Reading a minibinder interface on a SpoVG family protein

A proline, flanked by two lysines in a loop, is the most distinctive residue of this site on a SpoVG family protein from the candidate phyla of bacteria. Its ring offers a nonpolar surface, and its backbone oxygen can accept a hydrogen bond. Our binder is an 89-residue miniprotein. Every structure and outcome here comes from computation rather than measurement, and real binding may differ.

The target sequence is MISYISEIQIIPVKPKAGIIAFASFVLNKDLFLGSIAVVTRPTGGFRLLYPTHKSGTKNFSIYHPINKKCAQEIENVIIKKFEEVMTHDRYSCYDPS

The starting binder is MSIVEEFKEVISKFPPYIKHKIREGDDGIIVFLFQVDTKTGEPLPGAQGIFLPAKEYKSKKLRKKAKRRVERMARRFLRQIEYRMRLNQ

This is the structural model for those sequences.
Amino acid sequence: MISYISEIQIIPVKPKAGIIAFASFVLNKDLFLGSIAVVTRPTGGFRLLYPTHKSGTKNFSIYHPINKKCAQEIENVIIKKFEEVMTHDRYSCYDPS
Amino acid sequence: MSIVEEFKEVISKFPPYIKHKIREGDDGIIVFLFQVDTKTGEPLPGAQGIFLPAKEYKSKKLRKKAKRRVERMARRFLRQIEYRMRLNQ
Repeated sequence: MISYISEIQIIPVKPKAGIIAFASFVLNKDLFLGSIAVVTRPTGGFRLLYPTHKSGTKNFSIYHPINKKCAQEIENVIIKKFEEVMTHDRYSCYDPS
Repeated sequence: MSIVEEFKEVISKFPPYIKHKIREGDDGIIVFLFQVDTKTGEPLPGAQGIFLPAKEYKSKKLRKKAKRRVERMARRFLRQIEYRMRLNQ
């Protein structure tokens, strides 16, 4: 089953602690989900880190997908948008110097 | 030579359809690689990236290791591109 994912926003940030952007989207036109970090994979791609809360010695998920197909679809559309944002830059133009 | 220029030099050894963006932040640097379509010039999906913490490239001793990591990522990316080209023939 494929969830409806819309209003994807990517906010690039100065790289810090491995995070290079934050993402948000609207699920099924009803639920805004934000504070998703974009980080690199060891294999060279990108992945999402869903927000967590630290309590004592444990980290607790604030929210995360519980269905692998849904999780993959969210990741695919967010990473697609992330790549579109990151490849649109004046510095990708010809540099004659 | 800055670390950014050293990474650009490493990447320049790869085919021209592999483009890069390099961003240095407060505690590290990201090297972002992507493929462009040679006919249209448009970015293609499947970009790769590596984040290196600042402590891994701030000294001259560590720069060689950092450059090898970038080169390894670029070679892996090239292999992925060439595999996809073979499948499309």

That proline is target P15. At the outset, binder R23, I30 and F51 rest against it, while binder D26 and D27 hydrogen-bond to the backbone of its loop. Binder G49 pairs backbone to backbone with G44 in a target strand. Binder F32 lies against target F46 and the helix bearing F82, M86 and T87. Substitutions are always in the binder, and each mutant is built on and compared with the incumbent, the best design so far.

Problem: After F51H, is the binder predicted to attach better than before?

Solution: No, it is predicted to attach far less well. On the binder's third strand, histidine keeps the phenylalanine's contacts with target P15 and G18, adds K16 and hydrogen-bonds to the G18 backbone. But binder D26 and D27 lose their bonds to that loop, and R23 leaves it for target M86. The smaller, more polar ring seems to win its bond at its neighbours' expense.

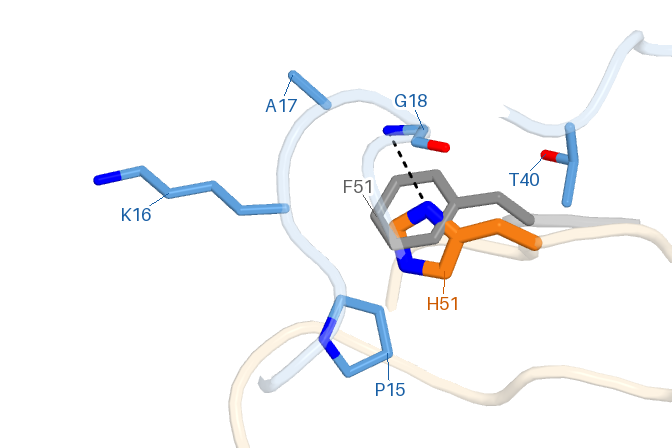
F51H beside target P15, K16, A17, G18 and T40, with the old side chain gray, the new one orange and target residues blue. Throughout, dashed lines are the polar contacts of just the one model drawn; the text goes by what most predictions agree on, which may be fewer bonds.

Problem: Does A47V/R76Y raise predicted binding?

Solution: It doesn't; it lowers it sharply. Binder A47, in a loop, lies against target E83 and bonds to it through the backbone, while R76, on the second helix, only grazes target P42, T43 and G44. The mutant cannot be placed reliably on the target. Branched valine may crowd the loop, but the tyrosine could also be responsible.

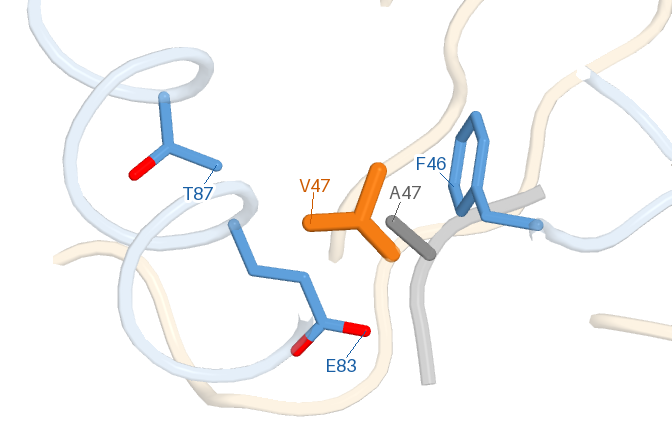
A47V with target F46, E83 and T87.

Problem: With R23K, would the modelled complex be more or less stable?

Solution: It is predicted to be about equally stable, so the incumbent stays. On the binder's first strand, lysine leans on target P15 as arginine does. Both have a long hydrocarbon stem, which probably matters more to a proline ring than the shape of the charged tip.

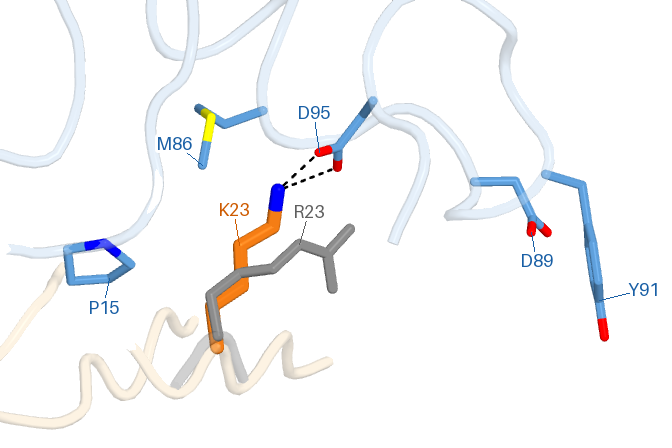
R23K with target P15, M86, D89, Y91 and D95.

Problem: How is the D26E/D27P/I50L/R76A mutant expected to bind compared with the incumbent?

Solution: Much more weakly, in the model, which finds no dependable arrangement for the pair. Binder D26 and D27 had bonded to the backbone of target P15 and A17, whereas I50 and R76 were marginal contacts. Proline restricts a loop and cannot donate a backbone hydrogen bond, making D27P a suspect, though these substitutions cannot be separated.

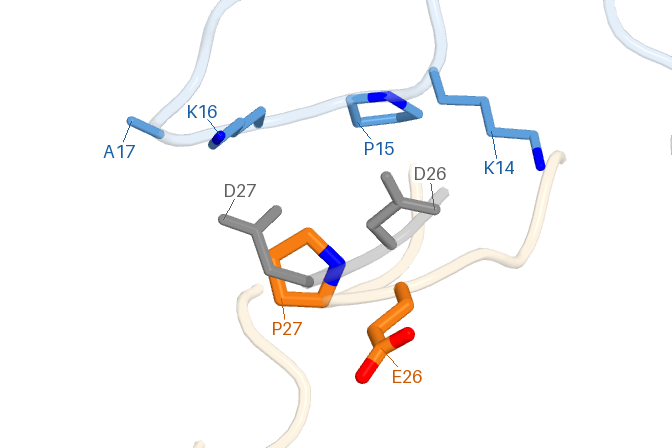
D27P and D26E with target K14, P15, K16 and A17.

Problem: Does D27N/R76H outperform the incumbent in predicted binding?

Solution: No, it is predicted to underperform badly. Binder D27 lies along target K16 and bonds to the A17 backbone; asparagine merely brushes the loop, and binder D26 loses its bond too. H76 makes no lasting contact. Since asparagine is nearly aspartate's size, the negative charge may matter beside this lysine-rich loop, although R76H clouds the comparison.

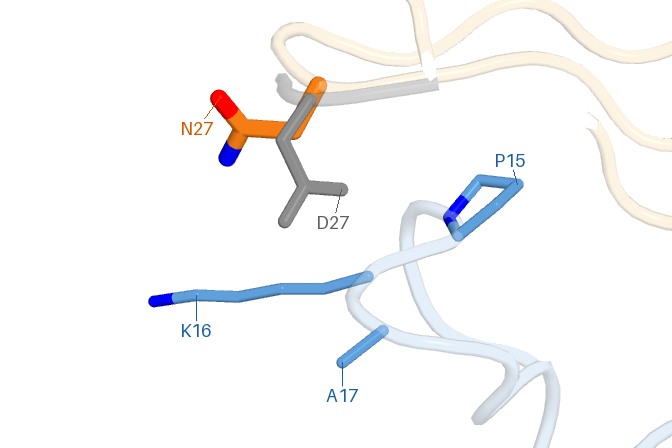
D27N with target P15, K16 and A17.

Problem: What is the predicted effect of P43D on binding?

Solution: Negative, and strongly so in the computation. Binder P43 sits in a loop against T87 of the target helix, and with aspartate there, no convincing complex emerges. This lone substitution replaces a rigid, nonpolar ring with a charge, so it plausibly costs both the loop's shape and its packing.

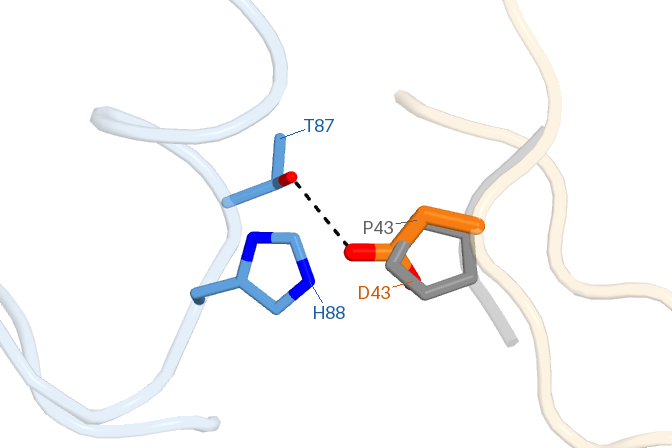
P43D with target T87 and H88.

Problem: Does F34Y/G49A make the modelled binder attach better?

Solution: Yes, it is predicted to attach better, and this mutant becomes the incumbent. On the binder's second strand, tyrosine meets target T87 just as phenylalanine does. A49 preserves the backbone pairing with target G44, and its methyl group now reaches target F46. Alanine also suits a strand better than glycine. That makes G49A an attractive explanation, but neither substitution is tested alone.

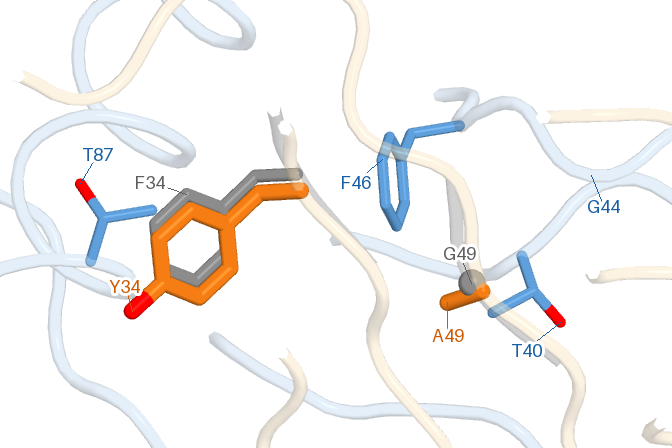
G49A and F34Y with target T40, G44, F46 and T87.

Problem: Does G25K raise binding in the model?

Solution: It doesn't; predicted binding falls steeply, and the binder's placement becomes uncertain. Binder G25 ends the first strand, only just reaching target K14 and P15. So faint a contact explains little. Perhaps the turn needs glycine's flexibility, or a new positive charge is unwelcome beside target K14.

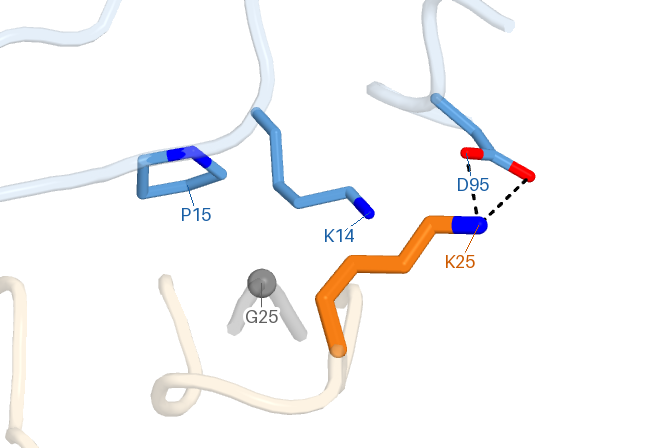
G25K with target K14, P15 and D95.

Problem: Would K8N/I22A/R23W/G46N make the predicted complex more or less stable?

Solution: Far less stable, by prediction. Binder W23 keeps target P15 and trades Y94 for M86 and C93, while binder K21 stops packing against M86. N46 loses the backbone bond that glycine makes to target E83, and positions 8 and 22 give up faint contacts with the target's tail. The tryptophan's wider reach evidently does not rescue this combination.

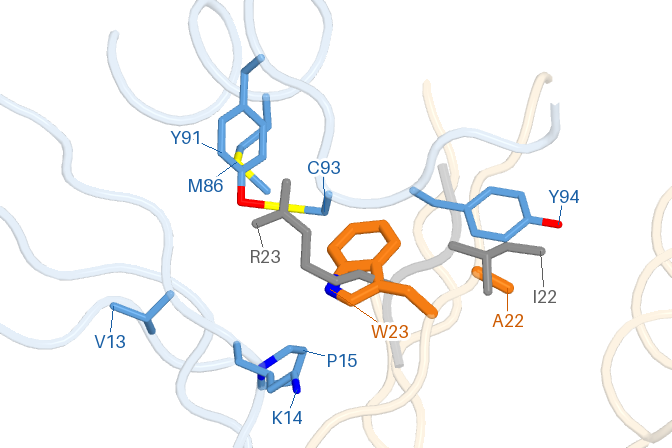
R23W and I22A with target residues including P15, M86, C93 and Y94.

Problem: How does G46E/R76Y compare with the incumbent in computed binding?

Solution: It is predicted to bind much more weakly, with no trustworthy position on the target. Binder G46 offers its backbone to target E83, so glutamate here would put like charges close together. Yet R76Y, which replaces a slight contact with target T43, also appeared in an earlier unplaceable mutant, and the blame stays unassigned.

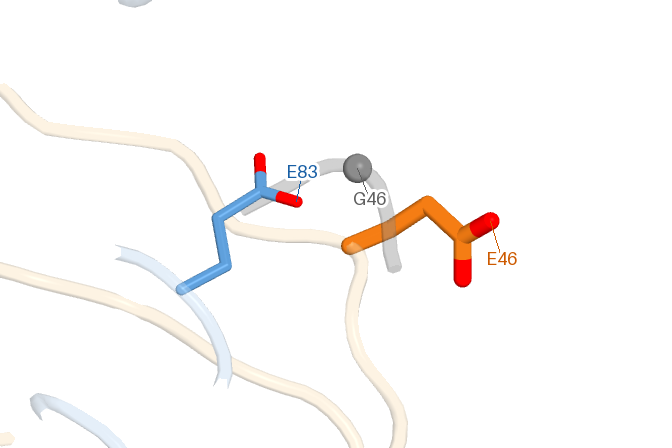
G46E with target E83.

Problem: Is I30A expected to outperform the incumbent at binding?

Solution: Yes, it outperforms in the prediction and is carried forward. On the binder's second strand, isoleucine touches target P15 and I20, and alanine keeps only P15. Meanwhile binder F51 gains contact with target K16 and T40. Trimming this side chain may give the neighbouring ring room to settle, showing how a smaller residue can improve a fit.

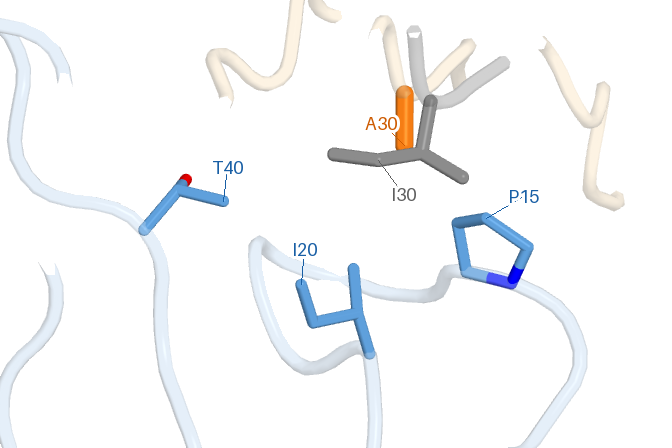
I30A with target P15, I20 and T40.

Problem: What, does D27L/Y34I/Q48R/F51Y do to predicted binding?

Solution: Negative is the word, and the predicted loss is large. Binder L27 still touches target K16 but drops the bond to the A17 backbone, to which Y51 now bonds. R48 adds a bond to the target T43 backbone, and I34 stays on T87. Elsewhere, binder D26 loses a salt bridge with target K14, and F32 exchanges target F46 for I20. The new hydrogen bonds apparently cannot offset the disruption.

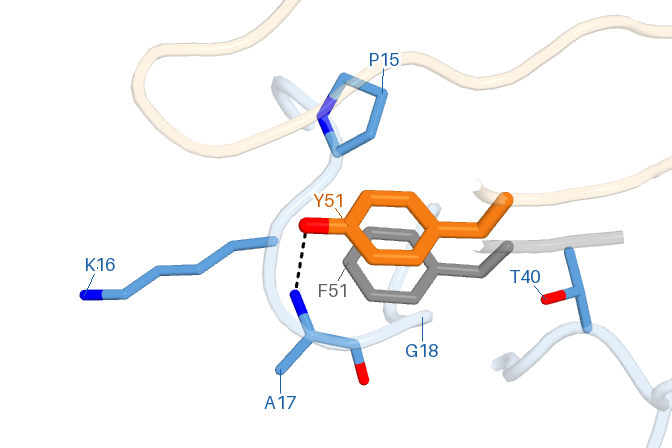
F51Y with target P15, K16, A17, G18 and T40.

Problem: After R23L/T38E/M73F/I81V, should the modelled binder attach better than before?

Solution: Yes, tighter attachment is predicted, and all four substitutions join the incumbent. Binder L23 keeps target P15 and releases K14, plausibly supplying hydrocarbon without a repelling positive charge. F73, on the second helix, just reaches target G44, while E38 and V81 have no persistent target contact. Binder F51 even loses target K16 and T40. The contacts do not clearly explain the gain, which belongs to the whole set.

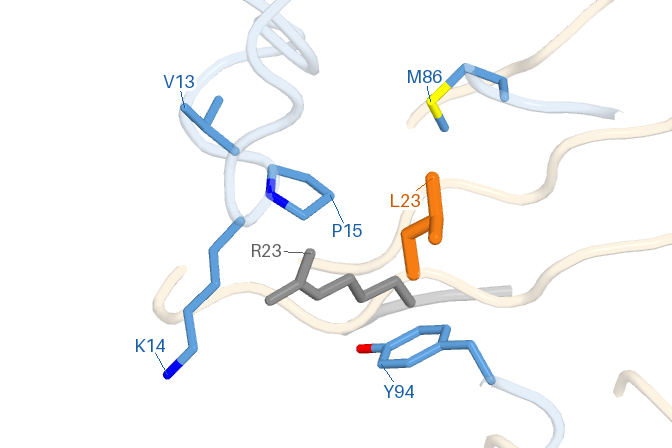
R23L with target V13, K14, P15, M86 and Y94.

Problem: Does E24Q/L44A/Q48M/A49I raise computed binding?

Solution: It doesn't; the prediction drops a long way. Binder I49 retains the pairing with target G44 and the contact with F46, and extends to I20 and T40. M48 still rests on target G44, and positions 24 and 44 remain peripheral. Isoleucine may overfill a space that accommodates alanine, but the contacts show no obvious defect and the other substitutions may contribute.

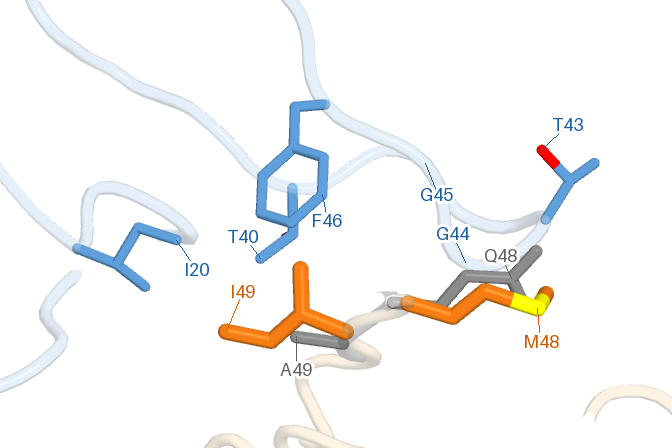
A49I and Q48M with target I20, T40, T43, G44, G45 and F46.

Problem: If D27Q/A47H goes into the binder, is the modelled complex more or less stable?

Solution: It is expected to be much less stable. Binder Q27 stays against target K16 but, like asparagine and leucine before it, lacks the bond to A17. H47 holds on to target E83 and spreads onto T87, which binder F32 no longer touches. Either the missing aspartate or crowding at the target helix could account for the loss.

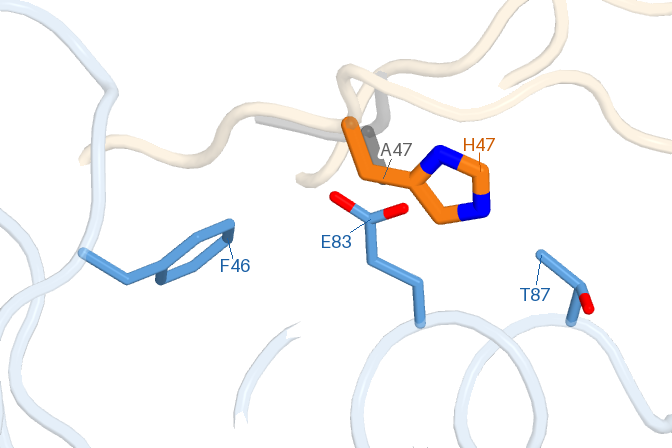
A47H with target F46, E83 and T87.

Problem: How is Y34Q/P43Q/G46K/F51S predicted to bind relative to the incumbent?

Solution: Far more weakly, and the modelled binder shifts on the target. Binder S51 abandons target P15, A17 and G18 for a hydrogen bond to T40. Q34 bonds to target T87, but Q43 loses T87 and H88, and K46 touches E83 without the backbone bond. Binder D27 and F32 also lose their holds on target A17 and T87, respectively. Together, these polar side chains seem a poor replacement for fitted rings and a compact loop.

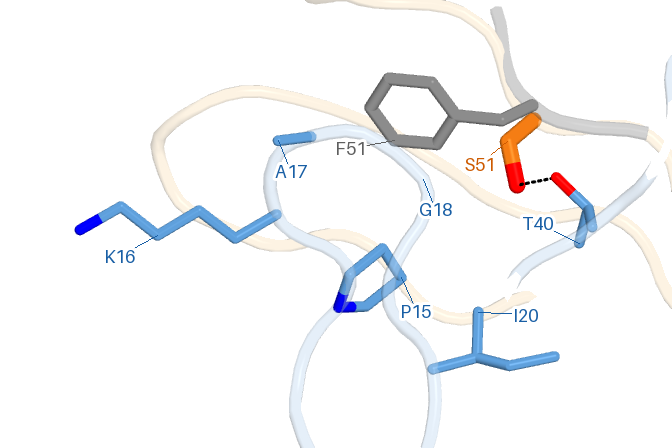
F51S with target P15, K16, A17, G18, I20 and T40.

Problem: Does E24L/E42R outperform the incumbent in the binding prediction?

Solution: No, they are predicted to perform alike, and the incumbent is retained. Binder position 24, on the first strand, only skims target K14 and P15 with either side chain. In the loop, R42 loses the glutamate's slight contact with target H88. Both sit at the rim, which probably explains why even these changes of charge are tolerated.

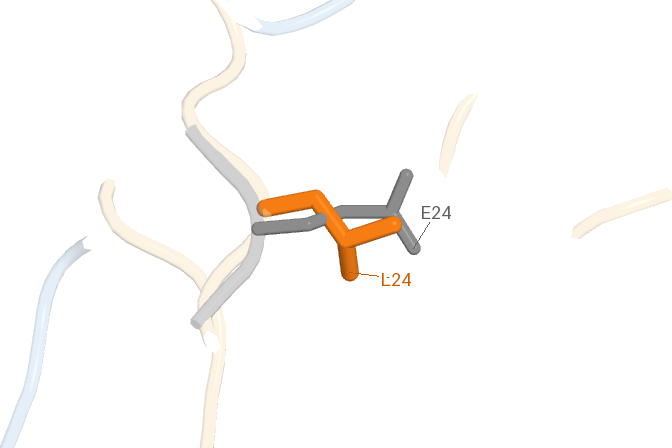
E24L, with no target residue near enough to be drawn.

Problem: Can you give the predicted effect of K19Y/Q48V on binding?

Solution: Negative, by a wide computed margin. Binder position 19, on the first strand, makes no steady target contact before or after. V48 lies on target G44 as glutamine does, and binder F73 now packs there too. The contacts leave this result unexplained; an effect on the binder's own fold is possible.

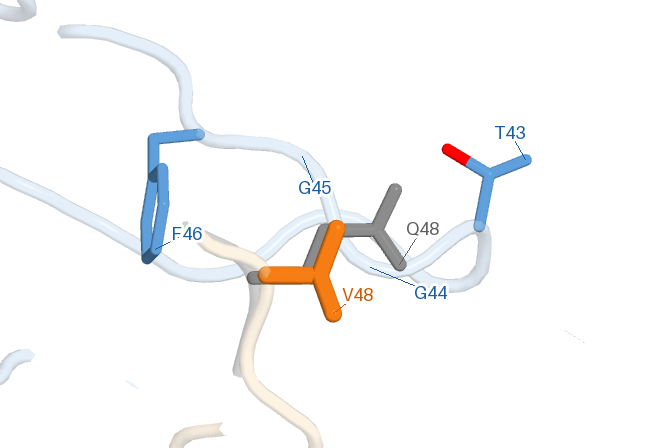
Q48V with target T43, G44, G45 and F46.

The best design overall carries R23L/I30A/F34Y/T38E/G49A/M73F/I81V. It is predicted to bind far better than the starting binder, with a confidently modelled interface.

Its sequence is MSIVEEFKEVISKFPPYIKHKILEGDDGIAVFLYQVDEKTGEPLPGAQAIFLPAKEYKSKKLRKKAKRRVERFARRFLRQVEYRMRLNQ

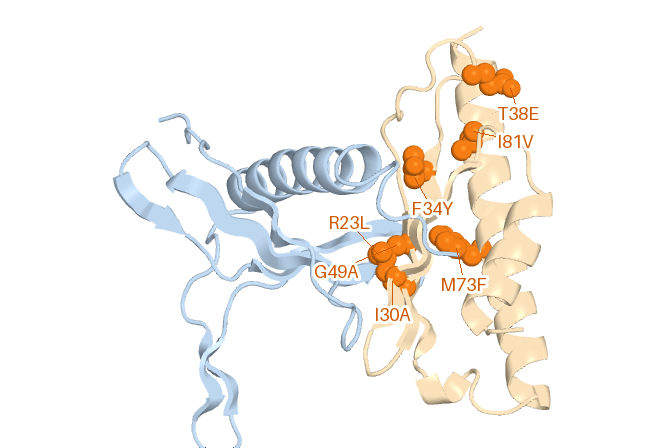
The whole final complex, with the target pale blue, the binder pale orange and side chains that differ from the start as orange spheres.

What, then, does this target want? At its P15 loop, the predictions favor nonpolar packing from binder F51, a small A30 and a hydrocarbon stem at 23, leucine in the best design. They favor aspartate at binder 27, bonding to the target A17 backbone, and glycine at 25. Along the target strand, they favor backbone pairing with G44 through a small residue at binder 49, where alanine also reaches target F46, with binder Q48 alongside and R76 bonding to the target T43 backbone.

At the target helix, the predictions favor aromatic rings at binder 32 and 34, proline at 43, and small G46 and A47 presenting their backbones to target E83, while binder K21 bonds to the target M86 backbone. F32 and K21 are never varied, and only the preferences at binder 25, 30, 43 and 51 rest on single substitutions that change the outcome. The computed results argue against lysine at 25, aspartate at 43 and histidine at 51, and more tentatively against bulk at 46, 47 and 49 or any new contact that displaces an existing hold on the target's backbone.